The target is a transcriptional regulator of the Nlp family from Rhodospirillales.

Target sequence: MALANQHPEDVKAAVRKTGITLTALGIRAGIPGATVRKCLYTPCPKGNRVVADYLGLDLFALWPEWYDRDGNRLSSRSRKTSAARSAGHRQKAAAA

Starting binder sequence: PPGIYQLLKDMDPEERRRTAIAFVKEQAAKSPPMMRLAIRAAKKAMSEEEQEEFRREVARELQ

Predicted structure:
């Protein structure tokens, strides 16, 4: 029942094994490399879309904790499941 | 273009499994990490029964 985000290291490895870095991916897409790296740990639509398009996967397929089946950002309650990325305070600050 | 989940969710179970296997093979040729992500992505469109059959078929086709 509960769906989990792909682990940031798994996503990073998938990109690196195709022969480019996240920074290079960012340059190709016209966004900062830091944004591409950060988007693996916290919802960042521009970065998330760039990574998803590059890998040929849906936002939901990569980050079901952050995006619904249609690719729309989930509510702030969904962000509580980000314990693997940071300790608890982020849920309050990251809510959009 | 739609990602693999969007493509698979509207198929019947047999076609879904065949399409998912083809996708996984394509991604596996790129790298083992891509294969793993592809398998997990495809499973999101499947029932538990479909996932069990899919897992067995992946093992036969890819290792």

All structures and binding effects described here are computed predictions, not measurements.

Predicted binding strength for the S31A mutant seems level with the starting design, which serves as the reference until a mutant improves on it. In a binder loop, S31 rests against target K17. Alanine keeps that contact and adds target T18, while binder L37 picks up target D10. The hydroxyl appears dispensable, but the added contacts bring no clear benefit, and serine stays.

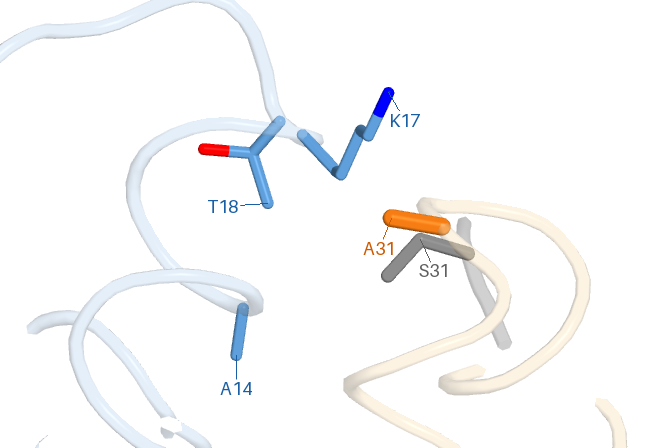
S31A beside target A14, K17 and T18, with the old side chain in gray, the new one in orange and target residues in blue. Dashes in these pictures mark polar contacts in a single prediction; the discussion ignores those that don't recur across predictions.

Against the target, the S31P mutant is predicted to perform far worse than the reference. Where serine lay against target K17, proline leaves the binder without a reliable placement. Since alanine is tolerated, the likely cause is proline's restricted backbone and missing amide hydrogen, which could distort the loop leading into helix 3.

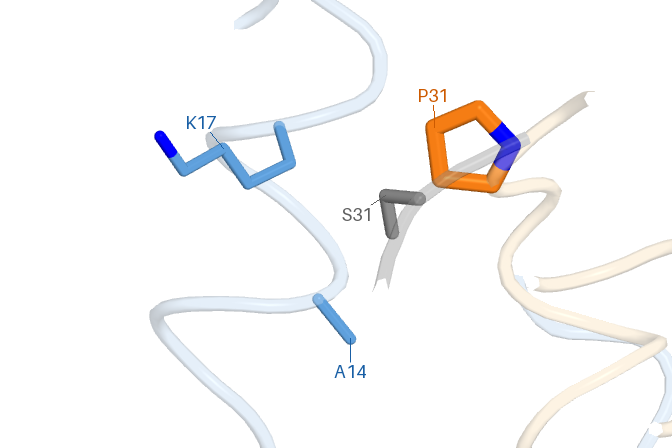
S31P laid onto the earlier design's pose, near target A14 and K17.

In terms of modelled binding, L37K makes the binder far inferior to the reference. L37, on helix 3, sits against target Q6, A14 and L57, and the lysine mutant has no dependable bound arrangement. Burying a charge in this largely nonpolar patch is probably too costly.

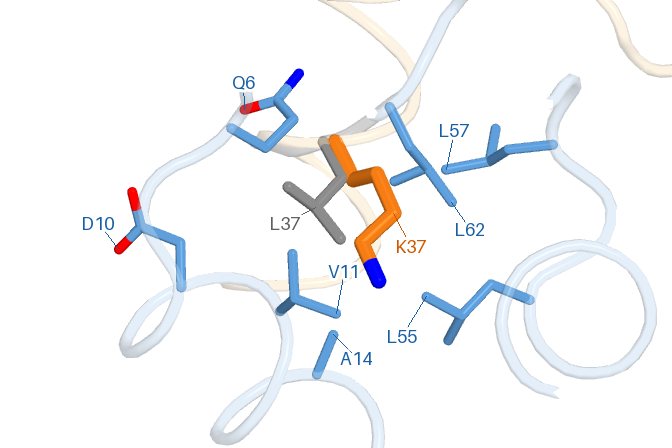
L37K superimposed on the earlier design's pose, among target Q6, D10, V11, A14, L55, L57 and L62.

Computed binding strength for Y5M+P33V+A41I+K44E is far lower than for the reference. Beforehand, Y5 on binder helix 1 lies against target D58, F60 and R69. On binder helix 3, P33 meets target A13, A14 and K17, A41 grazes target L57 and A61, and K44 lies along target F60, A61 and P64. The mutant cannot be placed with confidence, and no single replacement can take the blame.

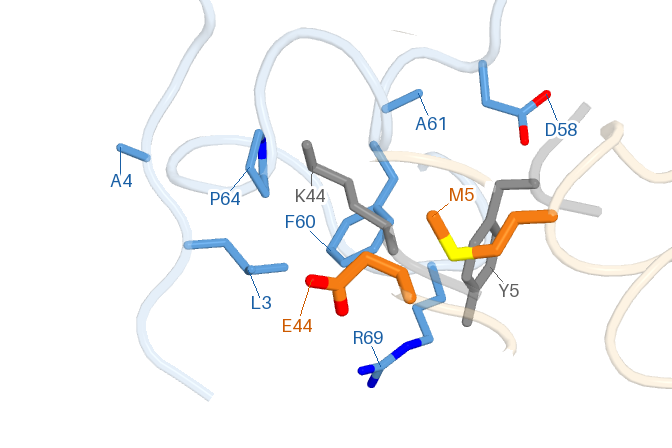
Y5M+K44E with target L3, A4, D58, F60, A61, P64 and R69.

Against the target, the K44L mutant is expected to perform better than the reference. Leucine keeps this helix 3 position against target F60 and A61 and trades target P64 for L3. Binder R40 also gains a hydrogen bond to the backbone of target A4. The neighbours of position 44 are nonpolar, so leucine plausibly suits them better than a side chain with a charged tip. K44L is carried forward as the reference.

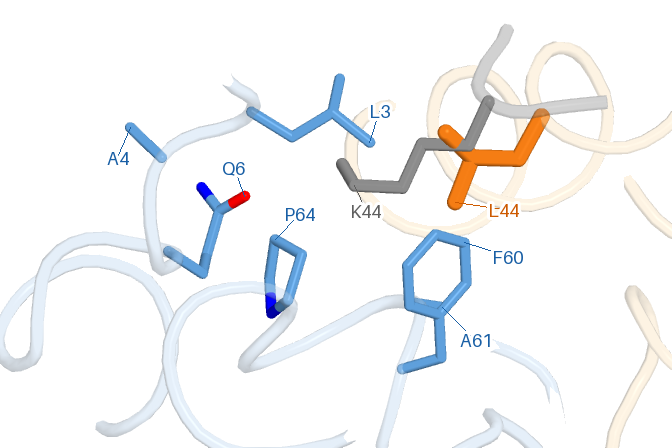
K44L with target L3, A4, Q6, F60, A61 and P64.

For predicted binding, M34S makes the binder far superior to the reference. M34, on helix 3, leans on target A14 and L55, whereas serine only brushes target A14 and T18. Binder F23, on helix 2, gains contact with target G56. These contacts do not readily explain so large a gain, though removing a bulky side chain may let the binder settle more comfortably. The reference now carries M34S+K44L.

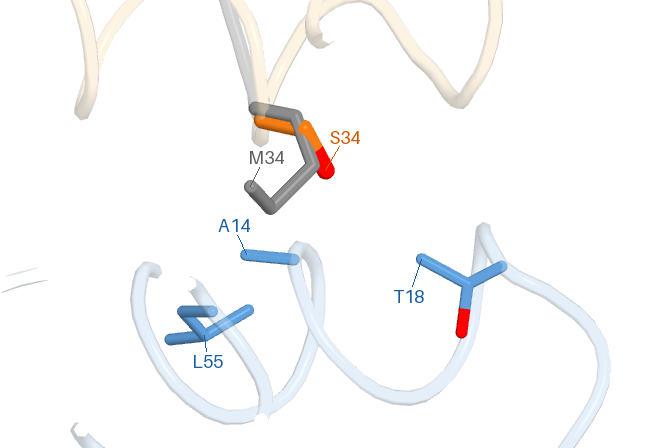
M34S with target A14, T18 and L55.

Modelled binding strength for P1Q+Y5L+Q6E+L37F seems far lower than for the reference. Binder position 1 stays in glancing contact with target D53. Binder L5 keeps target D58 and F60 but loses tyrosine's packing and hydrogen bond with target R69. Binder E6 gives up glutamine's bond to the R69 backbone and brings a negative charge close to target D58. Binder F37 extends leucine's contacts to target D10, V11 and L62. Elsewhere, binder F23 leaves target G56 and binder R40 loses its bond to target Q6. Charge repulsion, lost bonds and crowding could all contribute.

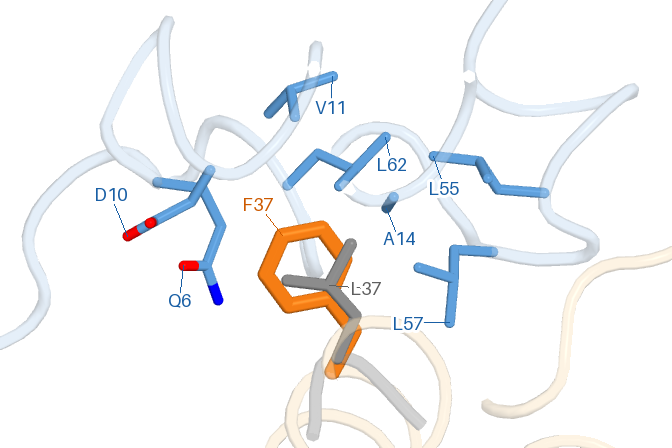
L37F with target Q6, D10, V11, A14, L55, L57 and L62.

The G3P mutant is predicted to perform worse against the target than the reference. G3, in the loop before helix 1, makes only light contact with target G56, L57 and D58. Proline presses more fully on L57 and D58, but binder F23 loses target G56. This loop may need glycine's small size or flexibility more than extra packing.

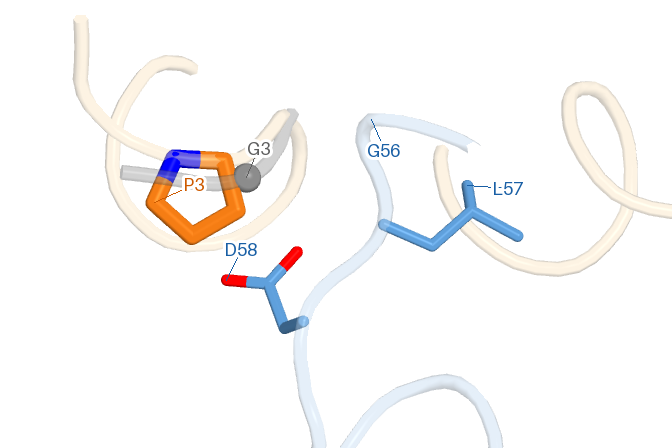
G3P with target G56, L57 and D58.

In terms of computed binding, P1K+Y5P+R40H+A41T leaves the binder far inferior to the reference. In the reference, binder P1 skims target D53, binder A41 skims target L57 and A61, and binder R40 hydrogen-bonds to target Q6 and the A4 backbone. No trustworthy complex emerges for the mutant. Proline at binder position 5 lacks both the aromatic ring and the amide hydrogen needed to bond to target D58, making it a plausible but unisolated cause.

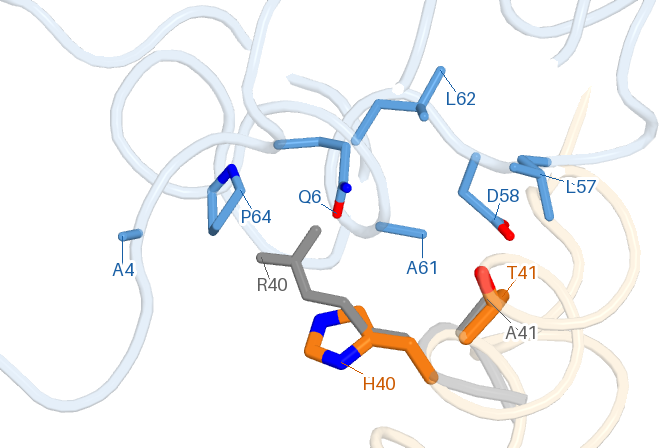
R40H+A41T laid onto the earlier design's pose, with target A4, Q6, L57, D58, A61, L62 and P64.

Expected binding strength for K43Q is about level with the reference. Neither side chain at this helix 3 position holds a lasting contact with the target. Binder R40 loses its hydrogen bonds to target A4 and Q6 at no evident cost, which suggests that those particular bonds are not decisive here. Lysine stays.

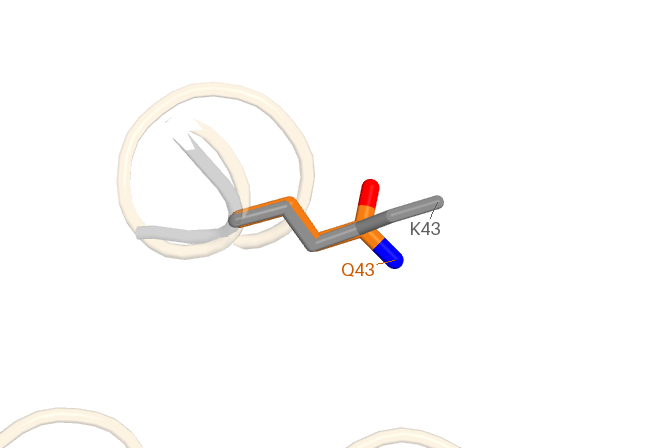
K43Q, with no target residue close enough to be drawn.

Against the target, the E14D mutant is modelled as performing on par with the reference. This helix 2 position makes no persistent target contact before or after. Shortening the side chain while keeping its charge seems to matter little, and the replacement is not kept.

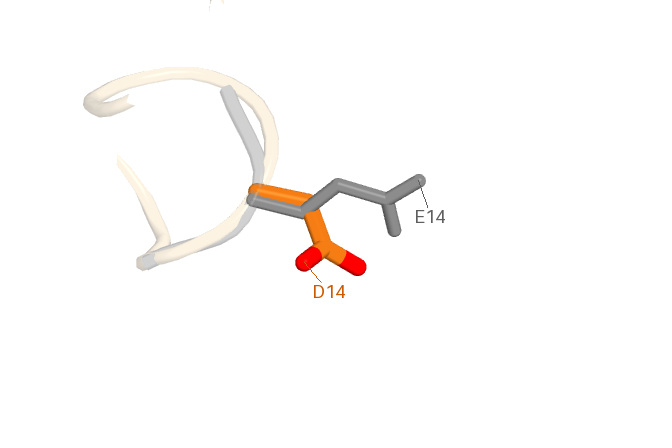
E14D, with no target residue near enough to show.

In terms of predicted binding, I21V+K30Q+L37I+E52R makes the binder superior to the reference. Positions 21, on helix 2, and 52, on helix 4, have no stable target contacts. K30, on helix 2, rests on target T18, while glutamine only grazes target K17 and T18. Binder I37 keeps target Q6 and L57 but exchanges A14 for D10. Binder P33 likewise gains target D10 while leaving A14 and K17, and binder R36 recovers the salt bridge to D10 that it has in the starting design. Binder P1 settles against target D53, and binder F23 loses target G56. Helix 3 appears to shift toward D10, although this mutant alone cannot show which replacement is responsible. All four enter the reference.

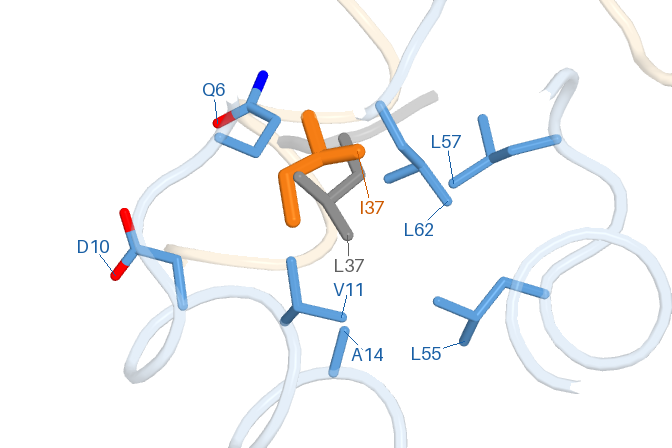
L37I with target Q6, D10, V11, A14, L55, L57 and L62.

Predicted binding strength for I37L is far lower than for the reference. Restoring leucine moves this position from target D10 back to A14, and binder P33 follows, while binder R40 gains a hydrogen bond to target Q6. This reversal isolates position 37 and indicates that isoleucine matters in the current background. The two side chains are equal in size, so the difference probably lies in shape, with isoleucine branching closer to the backbone.

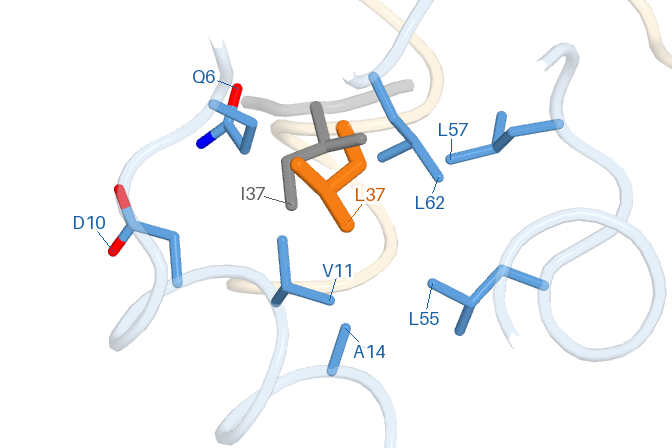
I37L with target Q6, D10, V11, A14, L55, L57 and L62.

Against the target, the I4N mutant is expected to perform far worse than the reference. I4, at the start of helix 1, uses its backbone to hydrogen-bond to target D58 and the backbone of target G56. Asparagine instead lies against target L57 and D58 and bonds to the D58 backbone. Binder G3 loses its bond to D58, binder Y5 its packing there, and binder P1 its contact with target D53. The polar side chain seems to unsettle the whole N-terminal segment.

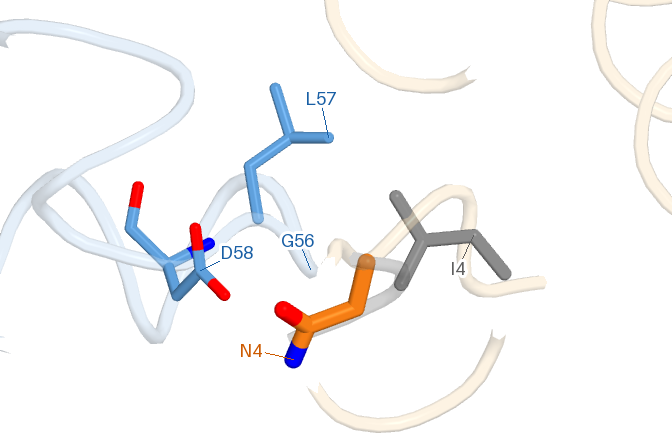
I4N with target G56, L57 and D58.

For modelled binding, I37V makes the binder far inferior to the reference. Valine retains target Q6 and D10 and adds a backbone hydrogen bond to that Q6, but no longer reaches target L57. Binder P1 loses target D53, and binder R40 loses its bond to the target A61 backbone. Branching near the backbone is apparently not enough without isoleucine's extra carbon.

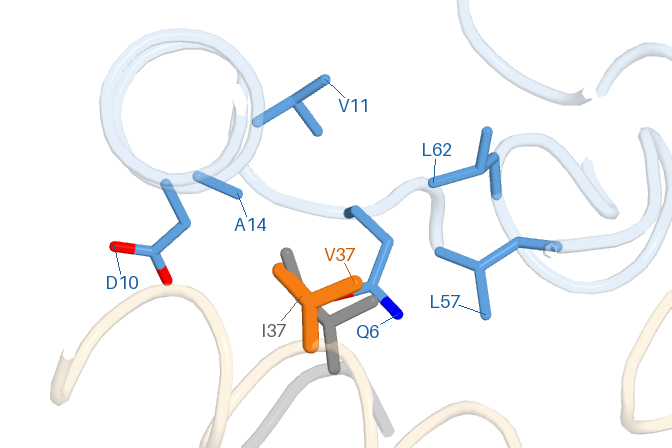
I37V with target Q6, D10, V11, A14, L57 and L62.

Computed binding strength for R40Q seems lower than for the reference. From helix 3, R40 lies against target Q6 and hydrogen-bonds to the backbones of target A4 and A61. Glutamine bonds to target Q6 instead, while binder I37 gains target V11. The shorter, neutral side chain probably cannot bridge the separate target segments that arginine links.

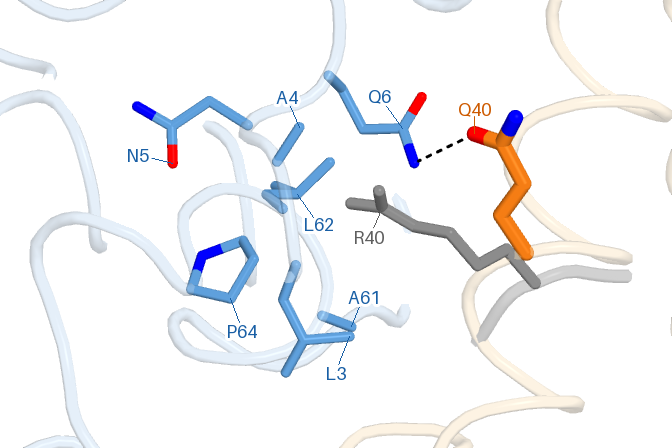
R40Q with target L3, A4, N5, Q6, A61, L62 and P64.

The I4L+Y5N+F23S+I37S mutant is predicted to perform far worse against the target than the reference. In the reference, binder I4 and Y5 hold target D58 through their backbones, Y5 also engages target F60 and R69, and binder F23 and I37 both meet target L57. The mutant's placement is too uncertain to assign contacts. Losing so much aromatic and aliphatic surface is a likely cause, but the individual effects cannot be separated.

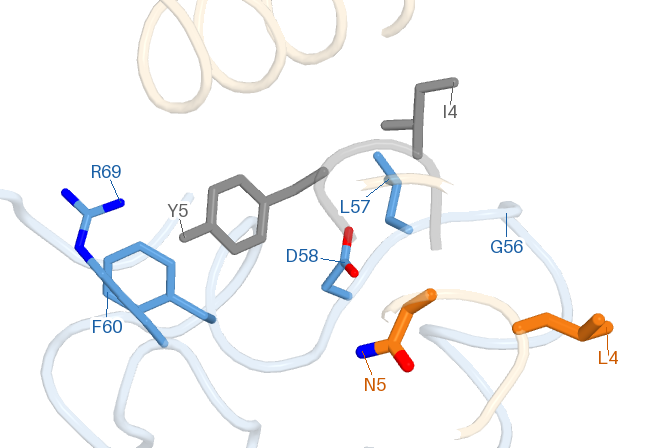
I4L+Y5N superimposed on the earlier design's pose, with target G56, L57, D58, F60 and R69.

The best design overall is I21V+K30Q+M34S+L37I+K44L+E52R. It is predicted to bind far better than the starting design, and its interface is modelled with confidence.

Final binder sequence: PPGIYQLLKDMDPEERRRTAVAFVKEQAAQSPPSMRIAIRAAKLAMSEEEQREFRREVARELQ

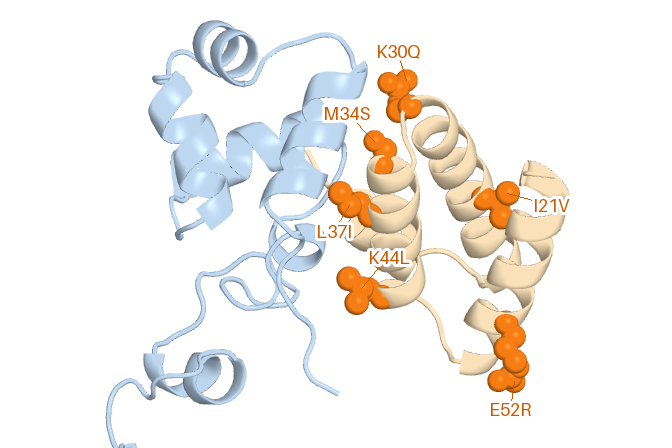
The whole final complex, with the target in pale blue, the binder in pale orange and side chains that differ from the start as orange spheres.

The predictions favor a binder whose residues 3 to 6 present their backbone to target D58. Glycine is preferred to proline at binder position 3, and isoleucine to asparagine at 4. Binder Y5 covers target F60 and, with binder Q6, hydrogen-bonds to target R69, while binder F23 rests on target L57. These three look worth keeping, although they are replaced only in combinations.

On helix 3, the predictions favor isoleucine at 37 to span target Q6, D10 and L57, arginine at 40 to link the target A4 and A61 backbones, and leucine at 44 against target L3, F60 and A61. Binder P33 and R36 engage target D10 through packing and a salt bridge, and a small serine is strongly preferred to methionine at 34. The replacements tried at binder positions 14 and 43 matter little. The predictions argue against proline at 31, against lysine, valine or a return to leucine at 37 and, more tentatively, against proline at 5 or an acidic side chain beside target D58.